Engineer: The binder covers an arginine-rich surface of strands and adjoining loops on a single-stranded DNA-binding protein from Actinomycetota.

The target sequence is MASASLRQRVNEVRVVGRASAPPERRTLPSGDEVVLFRVVVPRASGRGADTLPVSVGPAPLRGRPGPDQVGRRMLAQAERASAGDQVEVLGELRRRWWSAGTGRASRIEIRATSVTVIDPVDA

The starting design, a 64-residue minibinder with two helices, is SEEVRQLLRKGYQAERRADDLEDEGMMYPPGSPESRRLLAAAESYFDKSGNYYHEGWKLEDAEQ

Backbone model:
């Protein structure tokens, strides 16, 4: 049996675009915090852009982050972005679920593992 | 420039409206006529928002 060099699963996203608004910190019912914003990426067609939701976290209020969590420094790094800043977001696609009305709702978002503010060379 | 700021403001306003419509649509059962109508409207506003931002930043780049 040949050992495959491929990963058993791949979920990797890299986007470069501009933050549409300052990232917003929110507190989840668990007490954990997230930072939310959107990255606007022009479409290859040259017509319009996609507004892609990005989340950073959750980060625990206290203690070290557990599995599926990030440290609070990651939240602070993301919050350095300002509206219009060019950012690189690395992460994965995740479906976030929550209770809504009489059932459950969900949205796909980029769950970031890295948010880096990038400036143009001649800016 | 004032033109760039107007475009970016319109992008932001459309984005906020899309968020509100999306939140309202999710208050109804998934797949209900009300949810589908509101979520479709939200999607239209997200598309308008992206267009405004794209044109605004494109104009800004051209002015530099």
């Amino acid at each position: 049996m040949a050992s495959a060099s491929l990963r058993q699963r791949v979920n990797e996203v890299r986007v470069v675009g501009r933050a549409s608004a300052p990232p917003e910190r929110r507190t989840l019912p668990s007490g954990d915090e997230v930072v939310l914003f959107r990255v606007v990426v022009p479409r290859a067609s040259g017509r319009g852009a996609d507004t892609l939701p990005v989340s950073v976290g959750p980060a625990p209020l206290r203690g070290r982050p557990g599995p599926d969590q990030v440290g609070r420094r990651m939240l602070a790094q993301a919050e350095r972005a300002s509206a219009g800043d060019q950012v690189e977001v690395l992460g994965e696609l995740r479906r976030r679920w929550w209770s809504a009305g009489t059932g459950r709702a969900s949205r796909i978002e980029i769950r970031a593992t890295s948010v880096t503010v990038i400036d143009p060379v001649d800016a | 420039s004032e033109e760039v700021r107007q475009l970016l403001r319109k992008g932001y306003q459309a984005e906020r409206r899309a968020d509100d419509l999306e939140d309202e649509g999710m208050m109804y059962p998934p797949g209900s006529p009300e949810s589908r109508r509101l979520l479709a409207a939200a999607e239209s506003y997200f598309d308008k928002s992206g267009n405004y931002y794209h044109e605004g930043w494109k104009l800004e780049d051209a002015e530099q």

Analyst: All the structures and binding effects here are computed from modelled interfaces rather than measured. Each mutant is made from the best binder so far, the working design, and compared with it.

Engineer: What does Met27→Leu/Asp61→Thr do? Binder Met27 grazes target Gly101, and Asp61 forms a salt bridge with target Arg18.

Analyst: Predicted affinity is about the same, so the starting design stays. Neither new residue keeps a steady contact, which suggests that the Asp61 bridge is dispensable here.

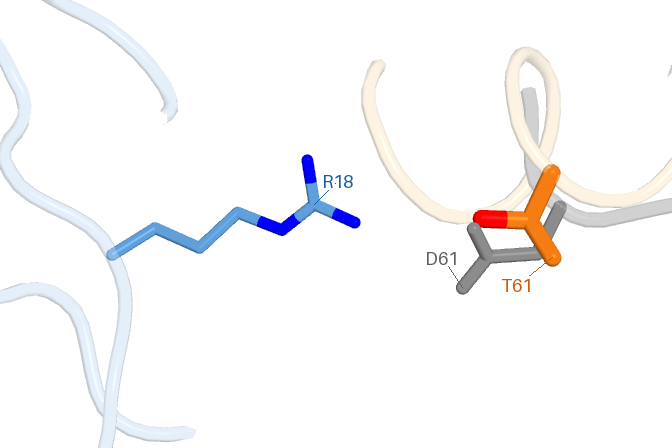
Asp61→Thr beside target Arg18, with the old side chain gray, the new one orange and the target's residues blue. The close-ups each come from a single predicted structure, whose polar contacts are dashed; the text goes by what most predictions agree on, which may be fewer bonds.

Engineer: And His54→Glu? This histidine, on the second helix, rests against target Pro42 and Gly48 and hydrogen-bonds to the Gly46 backbone.

Analyst: It scores level with the working design and is not kept. Glu54 lies against target Arg47 and Gly48 and hydrogen-bonds to the Gly48 backbone, so the new contacts may offset those lost.

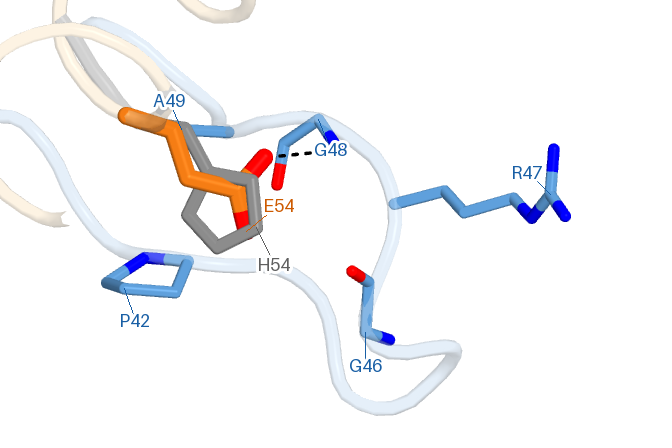
His54→Glu among target Pro42, Gly46, Arg47 and Gly48.

Engineer: What about Glu22→Val/Met27→Glu on the first helix? Glu22 lies along target Arg107 and pairs with its charge, while Met27 brushes target Gly101.

Analyst: Predicted affinity falls, and the mutant is dropped. The model cannot place it reliably, so its contacts are unknown. Valine cannot form a salt bridge, which is a plausible cause, but the two mutations are not separated.

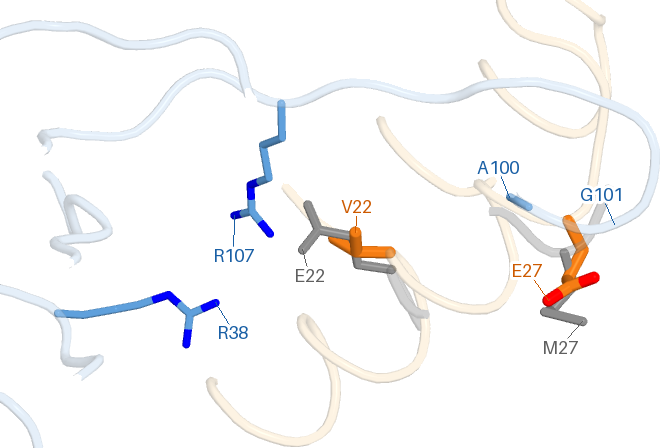
Glu22→Val/Met27→Glu with target Arg38, Gly101 and Arg107.

Engineer: How does Gly50→Asn/His54→Ser/Trp57→Lys fare? Gly50 skims target Gly48, Ala49 and Thr51, His54 meets target Pro42, Gly46 and Gly48, and Trp57 covers target Arg18, Val40 and Gly84.

Analyst: It is less likely to bind, by the model, and is set aside with its position uncertain. Lysine would replace a broad ring with a positive charge near target Arg18, though either other mutation could contribute.

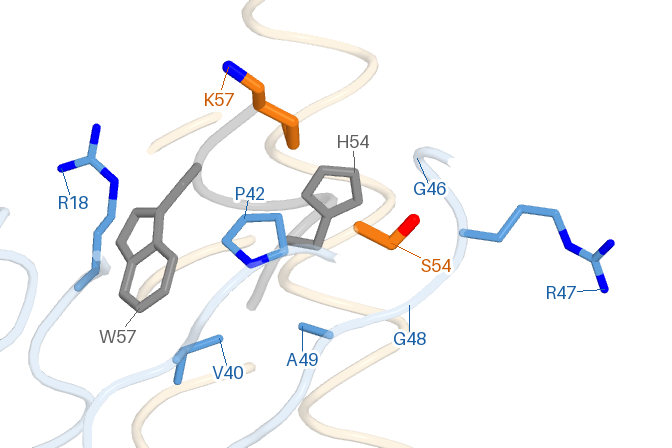
His54→Ser/Trp57→Lys with target Arg18, Val40, Pro42 and Gly48.

Engineer: Take Glu60→Pro, near the end of the second helix. The glutamate has a salt bridge to target Arg18.

Analyst: Predicted affinity hardly moves, and Glu60 stays. Proline makes no lasting contact, and binder Asp61 loses its bridge to Arg18 too. Charge pairing at this end apparently adds little.

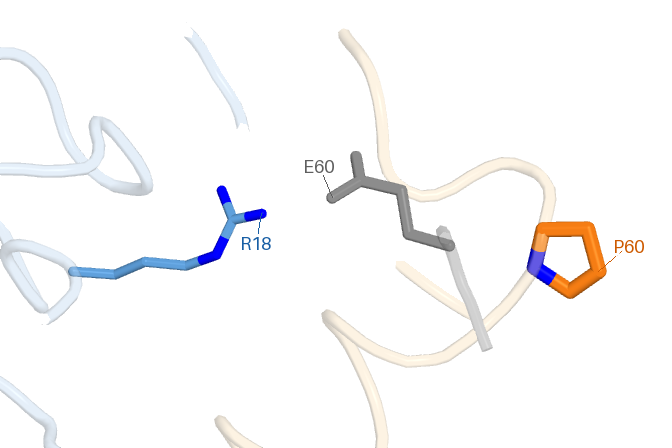
Glu60→Pro near target Arg18.

Engineer: What happens with Asp19→Glu? The aspartate, on the first helix, forms a salt bridge with target Arg38.

Analyst: Predicted affinity rises, and this becomes the working design. Glu19 keeps the bridge and also packs against Arg38. Its extra methylene probably gives it the reach to lie along the arginine while still pairing with the charge.

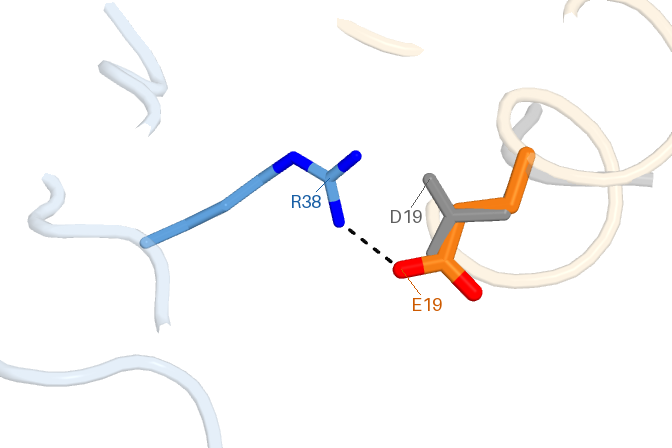
Asp19→Glu beside target Arg38.

Engineer: And Glu15→Met/Leu39→Val/Phe46→Gln? Glu15 hydrogen-bonds to target Ser20 and bridges to Arg38, Leu39 leans on target Arg107, and Phe46 on target Arg38.

Analyst: The mutant scores far below the working design and is discarded. No dependable arrangement emerges. Taking both an acid and an aromatic ring away from Arg38 may explain it, but no single mutation can be blamed.

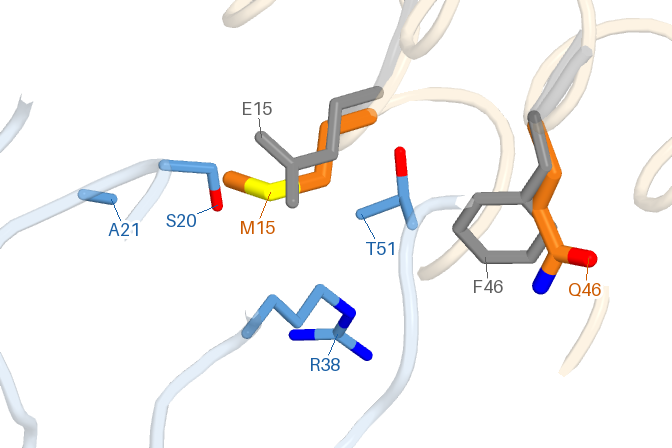
Glu15→Met/Phe46→Gln with target Ser20, Ala21, Arg38 and Thr51.

Engineer: Consider Glu19→Gln/Glu22→Tyr/Ser49→Glu. Glu19 pairs with target Arg38, Glu22 now pairs with both Arg38 and Arg107, and Ser49 just reaches target Thr51.

Analyst: Predicted affinity is much lower, so the working design stands. The modelled complex is too uncertain to read. Two acids facing arginines become neutral, which likely matters, and a new acid at position 49 does not rescue the combination.

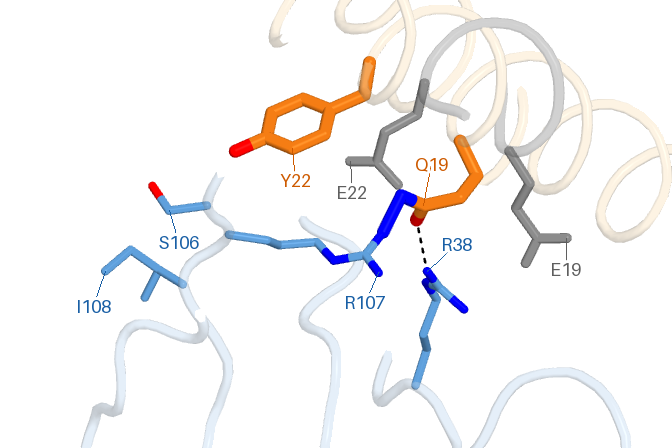
Glu19→Gln/Glu22→Tyr with target Arg38 and Arg107.

Engineer: What of Pro29→Thr/His54→Asn/Glu60→Tyr? Pro29, in the binder's loop, grazes target Thr102, His54 sits against target Pro42 and Gly48, and Glu60 bridges to target Arg18.

Analyst: The combination is expected to reduce affinity and is not kept. Without a trustworthy placement, the cause is unclear. Positions 54 and 60 each tolerate another substitution, so a loosened loop is possible, but these particular replacements could also be responsible.

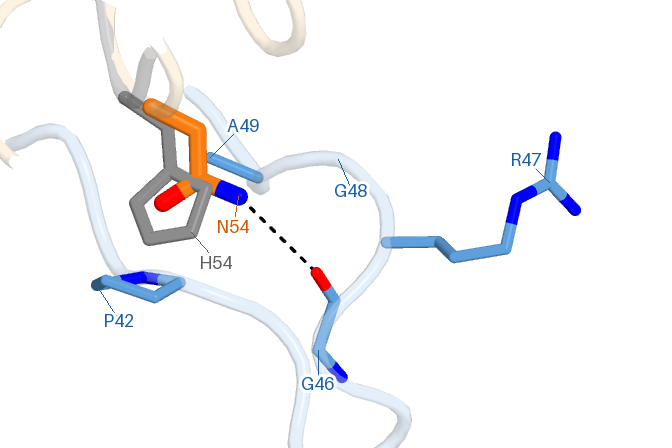
His54→Asn with target Pro42, Gly48 and Ala49.

Engineer: How about Ser49→Ala/Gly50→Tyr, midway along the second helix? Both old residues lightly touch target Thr51, and Gly50 also brushes target Val40 and Ala49.

Analyst: Predicted affinity falls sharply, and both mutations are dropped. The model finds no convincing fit. The helix passes close to the target at Gly50, so my inference is that tyrosine is too bulky there.

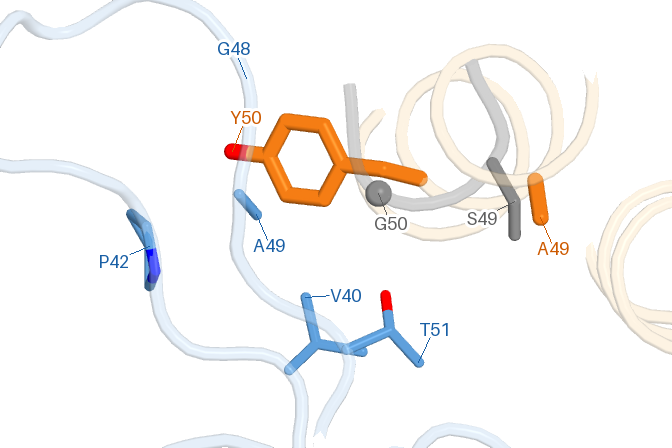
Ser49→Ala/Gly50→Tyr with target Val40, Ala49 and Thr51.

Engineer: What does Trp57→Ser do alone? The tryptophan lies across target Arg18, Val40 and Gly84.

Analyst: The mutant is far less likely to bind, by the model, so Trp57 stays. No reliable complex is predicted, and here one mutation is responsible. Small, polar serine presumably cannot replace the broad ring that covers the valine and the flank of the arginine.

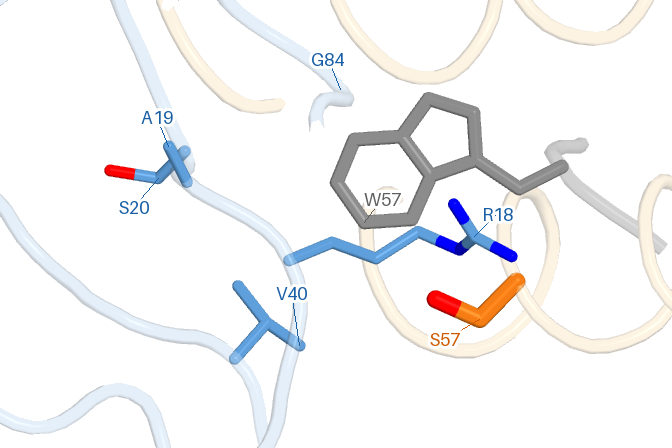
Trp57→Ser with target Arg18, Val40 and Gly84.

Engineer: And Glu43→Asp/Gly50→Ala? Glu43 has no steady target contact, while Gly50 skims target Val40, Ala49 and Thr51.

Analyst: Predicted affinity is higher, and both mutations join the working design. Ala50 nestles against target Ala49 and Asp50, and Asp43 just reaches target Arg107. A methyl group may fill a gap too small for tyrosine, and alanine favors a helix more than glycine does, but Asp43 may share the credit.

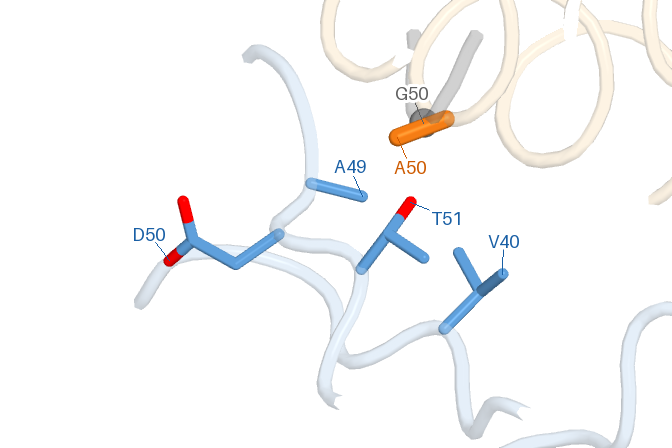
Gly50→Ala with target Val40, Ala49, Asp50 and Thr51.

Engineer: What about Tyr12→Lys/Tyr53→Leu? Tyr12 starts out against target Ala21 but has no stable contact by now. Tyr53 rests on target Ser20 and Val40 and hydrogen-bonds to the Ser20 backbone.

Analyst: This scores above the working design and replaces it. Lys12 makes no steady contact, and Leu53 keeps only the packing against Ser20. Elsewhere, binder Phe46 gains contact with target Thr51, and Glu60 loses its bridge to target Arg18. The helix may settle differently, but the contacts do not clearly explain the gain.

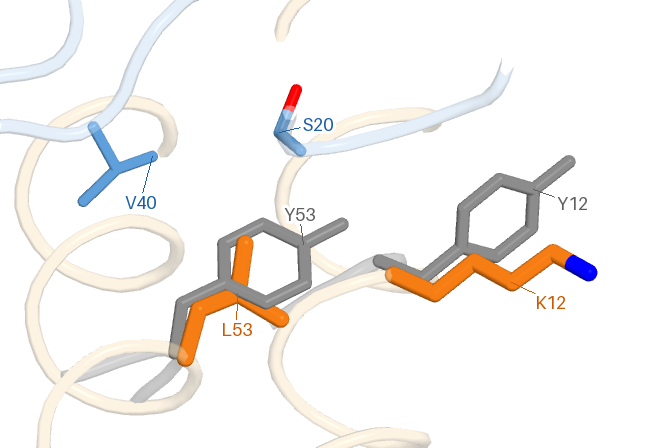
Tyr12→Lys/Tyr53→Leu with target Ser20 and Val40.

Engineer: How does Glu60→Arg do? The glutamate now only brushes target Arg18.

Analyst: Predicted affinity is essentially unchanged, and the mutation is not adopted. Arg60 puts a positive charge close to Arg18 at no evident cost, perhaps because side chains near a helix end have room to adjust.

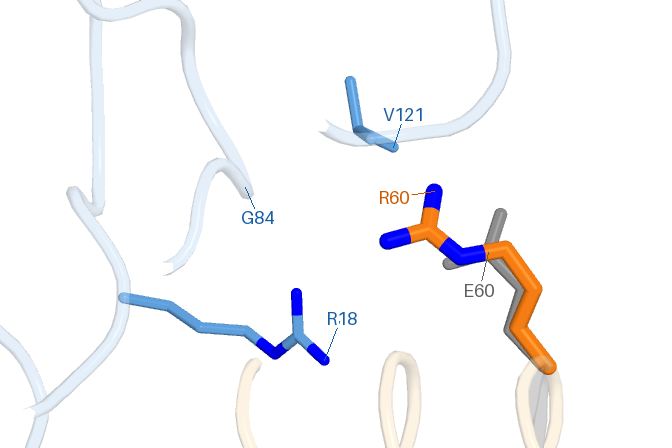
Glu60→Arg with target Arg18, Gly84 and Val121.

Engineer: And Lys58→Thr? The lysine makes glancing contact with target Gly46.

Analyst: It scores about the same, so Lys58 remains. Threonine has no persistent contact with the target, suggesting that the original touch contributes little.

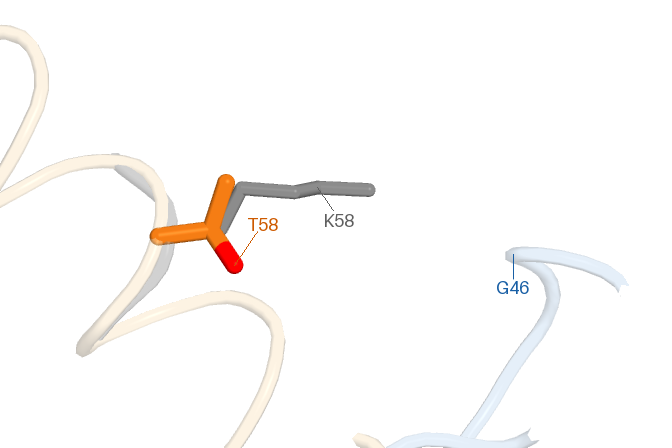
Lys58→Thr near target Gly46.

Engineer: What comes of Arg9→Glu/Arg16→Lys/Asp23→Gln? All three sit on the first helix with no steady target contact.

Analyst: Together they are expected to enhance affinity, and they are carried forward. The new residues make no steady contact either, although binder Pro29 now rests on target Ala100. A more negative net charge might suit this arginine-rich surface, but direct contacts offer no explanation.

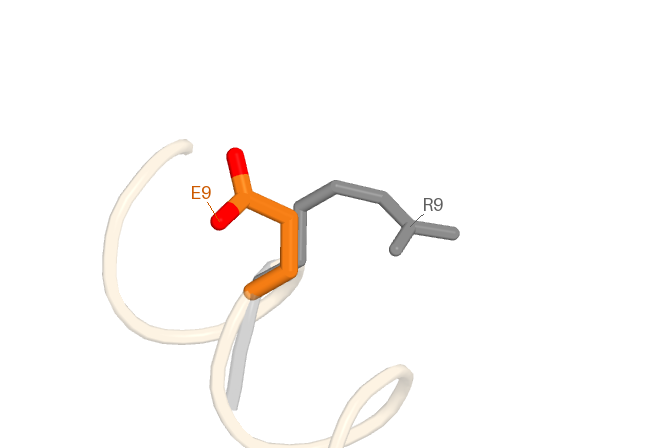
Arg9→Glu, with no target residue near enough to be drawn.

Engineer: What about His54→Tyr? The histidine now sits against target Pro42, Gly48 and Ala49.

Analyst: The mutant is about as likely to bind, by the model, and His54 is retained. Tyrosine meets the same residues, so one ring seems to stand in for the other. With glutamate also tolerated, this position looks permissive.

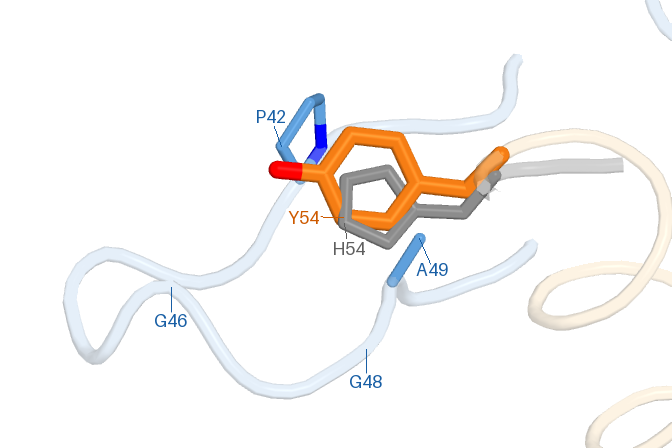
His54→Tyr with target Pro42, Gly48 and Ala49.

Engineer: And Phe46→Ser/Asp47→Glu? Phe46 presses against target Arg38, and Asp47 forms a salt bridge with target Arg43.

Analyst: Predicted affinity is far lower, and the pair is rejected. Ser46 only grazes target Arg38 and Thr51, Glu47 only grazes Arg43, and binder Pro29 leaves target Ala100. Losing the ring, the bridge or both could account for it.

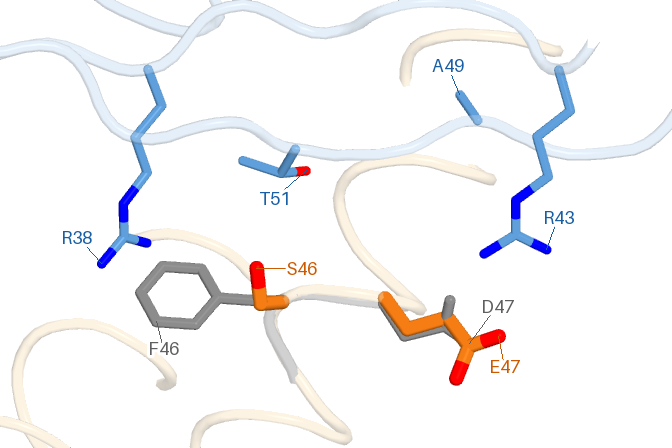
Phe46→Ser/Asp47→Glu with target Arg38, Arg43 and Thr51.

Engineer: How does Asp47→Ser/Glu60→Gln fare? Asp47 has that bridge to target Arg43, and Glu60 lightly touches target Arg18.

Analyst: Predicted affinity holds roughly steady, and the working design is unchanged. Ser47 has no stable contact, Gln60 still brushes Arg18, and binder Pro29 again leaves target Ala100. Both the bridge and that loop contact look dispensable. That points to the loss of Phe46 in the previous mutant, though a penalty from Glu47 is not excluded.

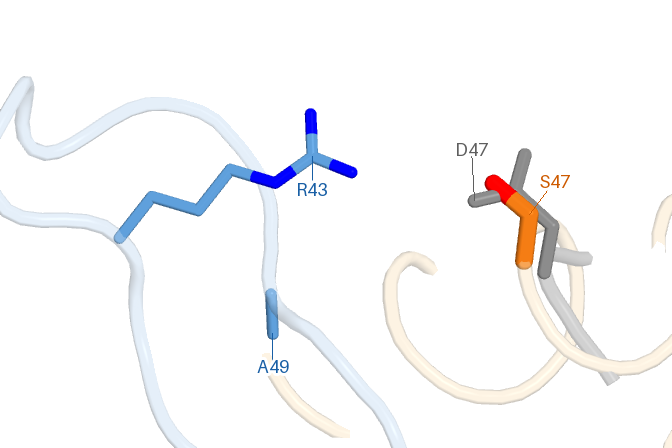
Asp47→Ser with target Arg43 and Ala49.

Engineer: Which design comes out best overall?

Analyst: The one carrying Arg9→Glu/Tyr12→Lys/Arg16→Lys/Asp19→Glu/Asp23→Gln/Glu43→Asp/Gly50→Ala/Tyr53→Leu. Its predicted affinity is far higher than the starting design's, and its interface is modelled with confidence.

Its sequence is SEEVRQLLEKGKQAEKRAEDLEQEGMMYPPGSPESRRLLAAADSYFDKSANYLHEGWKLEDAEQ

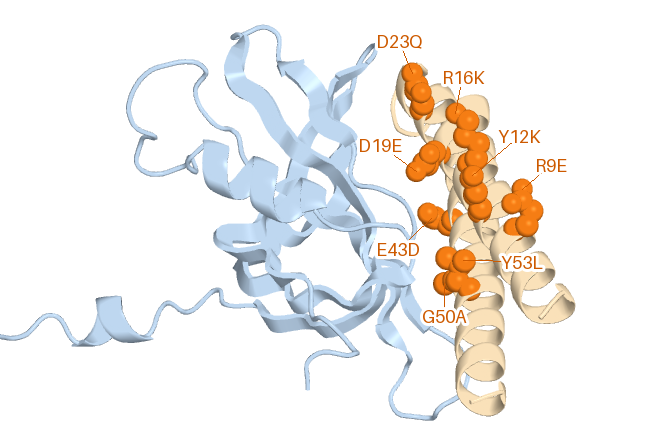
The whole final complex, with the target pale blue, the binder pale orange and the side chains that differ from the start as orange spheres.

Engineer: So what does this target want from a binder?

Analyst: The predictions favor acids around target Arg38 and Arg107. In the final design, binder Glu15, Glu19 and Glu22 pair with Arg38, while Glu22 and Asp43 pair with Arg107. Glutamate is preferred to aspartate at position 19; support for the other acids comes from combined mutations.

They also favor broad rings: Trp57 over target Arg18, Val40 and Gly84, and probably Phe46 against Arg38. Binder position 50 appears to suit a small residue such as alanine, and leucine serves at 53. Binder Met26 and Leu39 cover target Trp98, and Pro30 lies against the target stretch around Arg104, though their individual worth is untested.

Binder positions 47, 54, 58, 60 and 61 each accept at least one substitution, so a modelled salt bridge need not be an important one. The predictions argue against shrinking Trp57 and, less directly, against removing the ring at 46, crowding position 50 or neutralizing the acids that face target Arg38 and Arg107.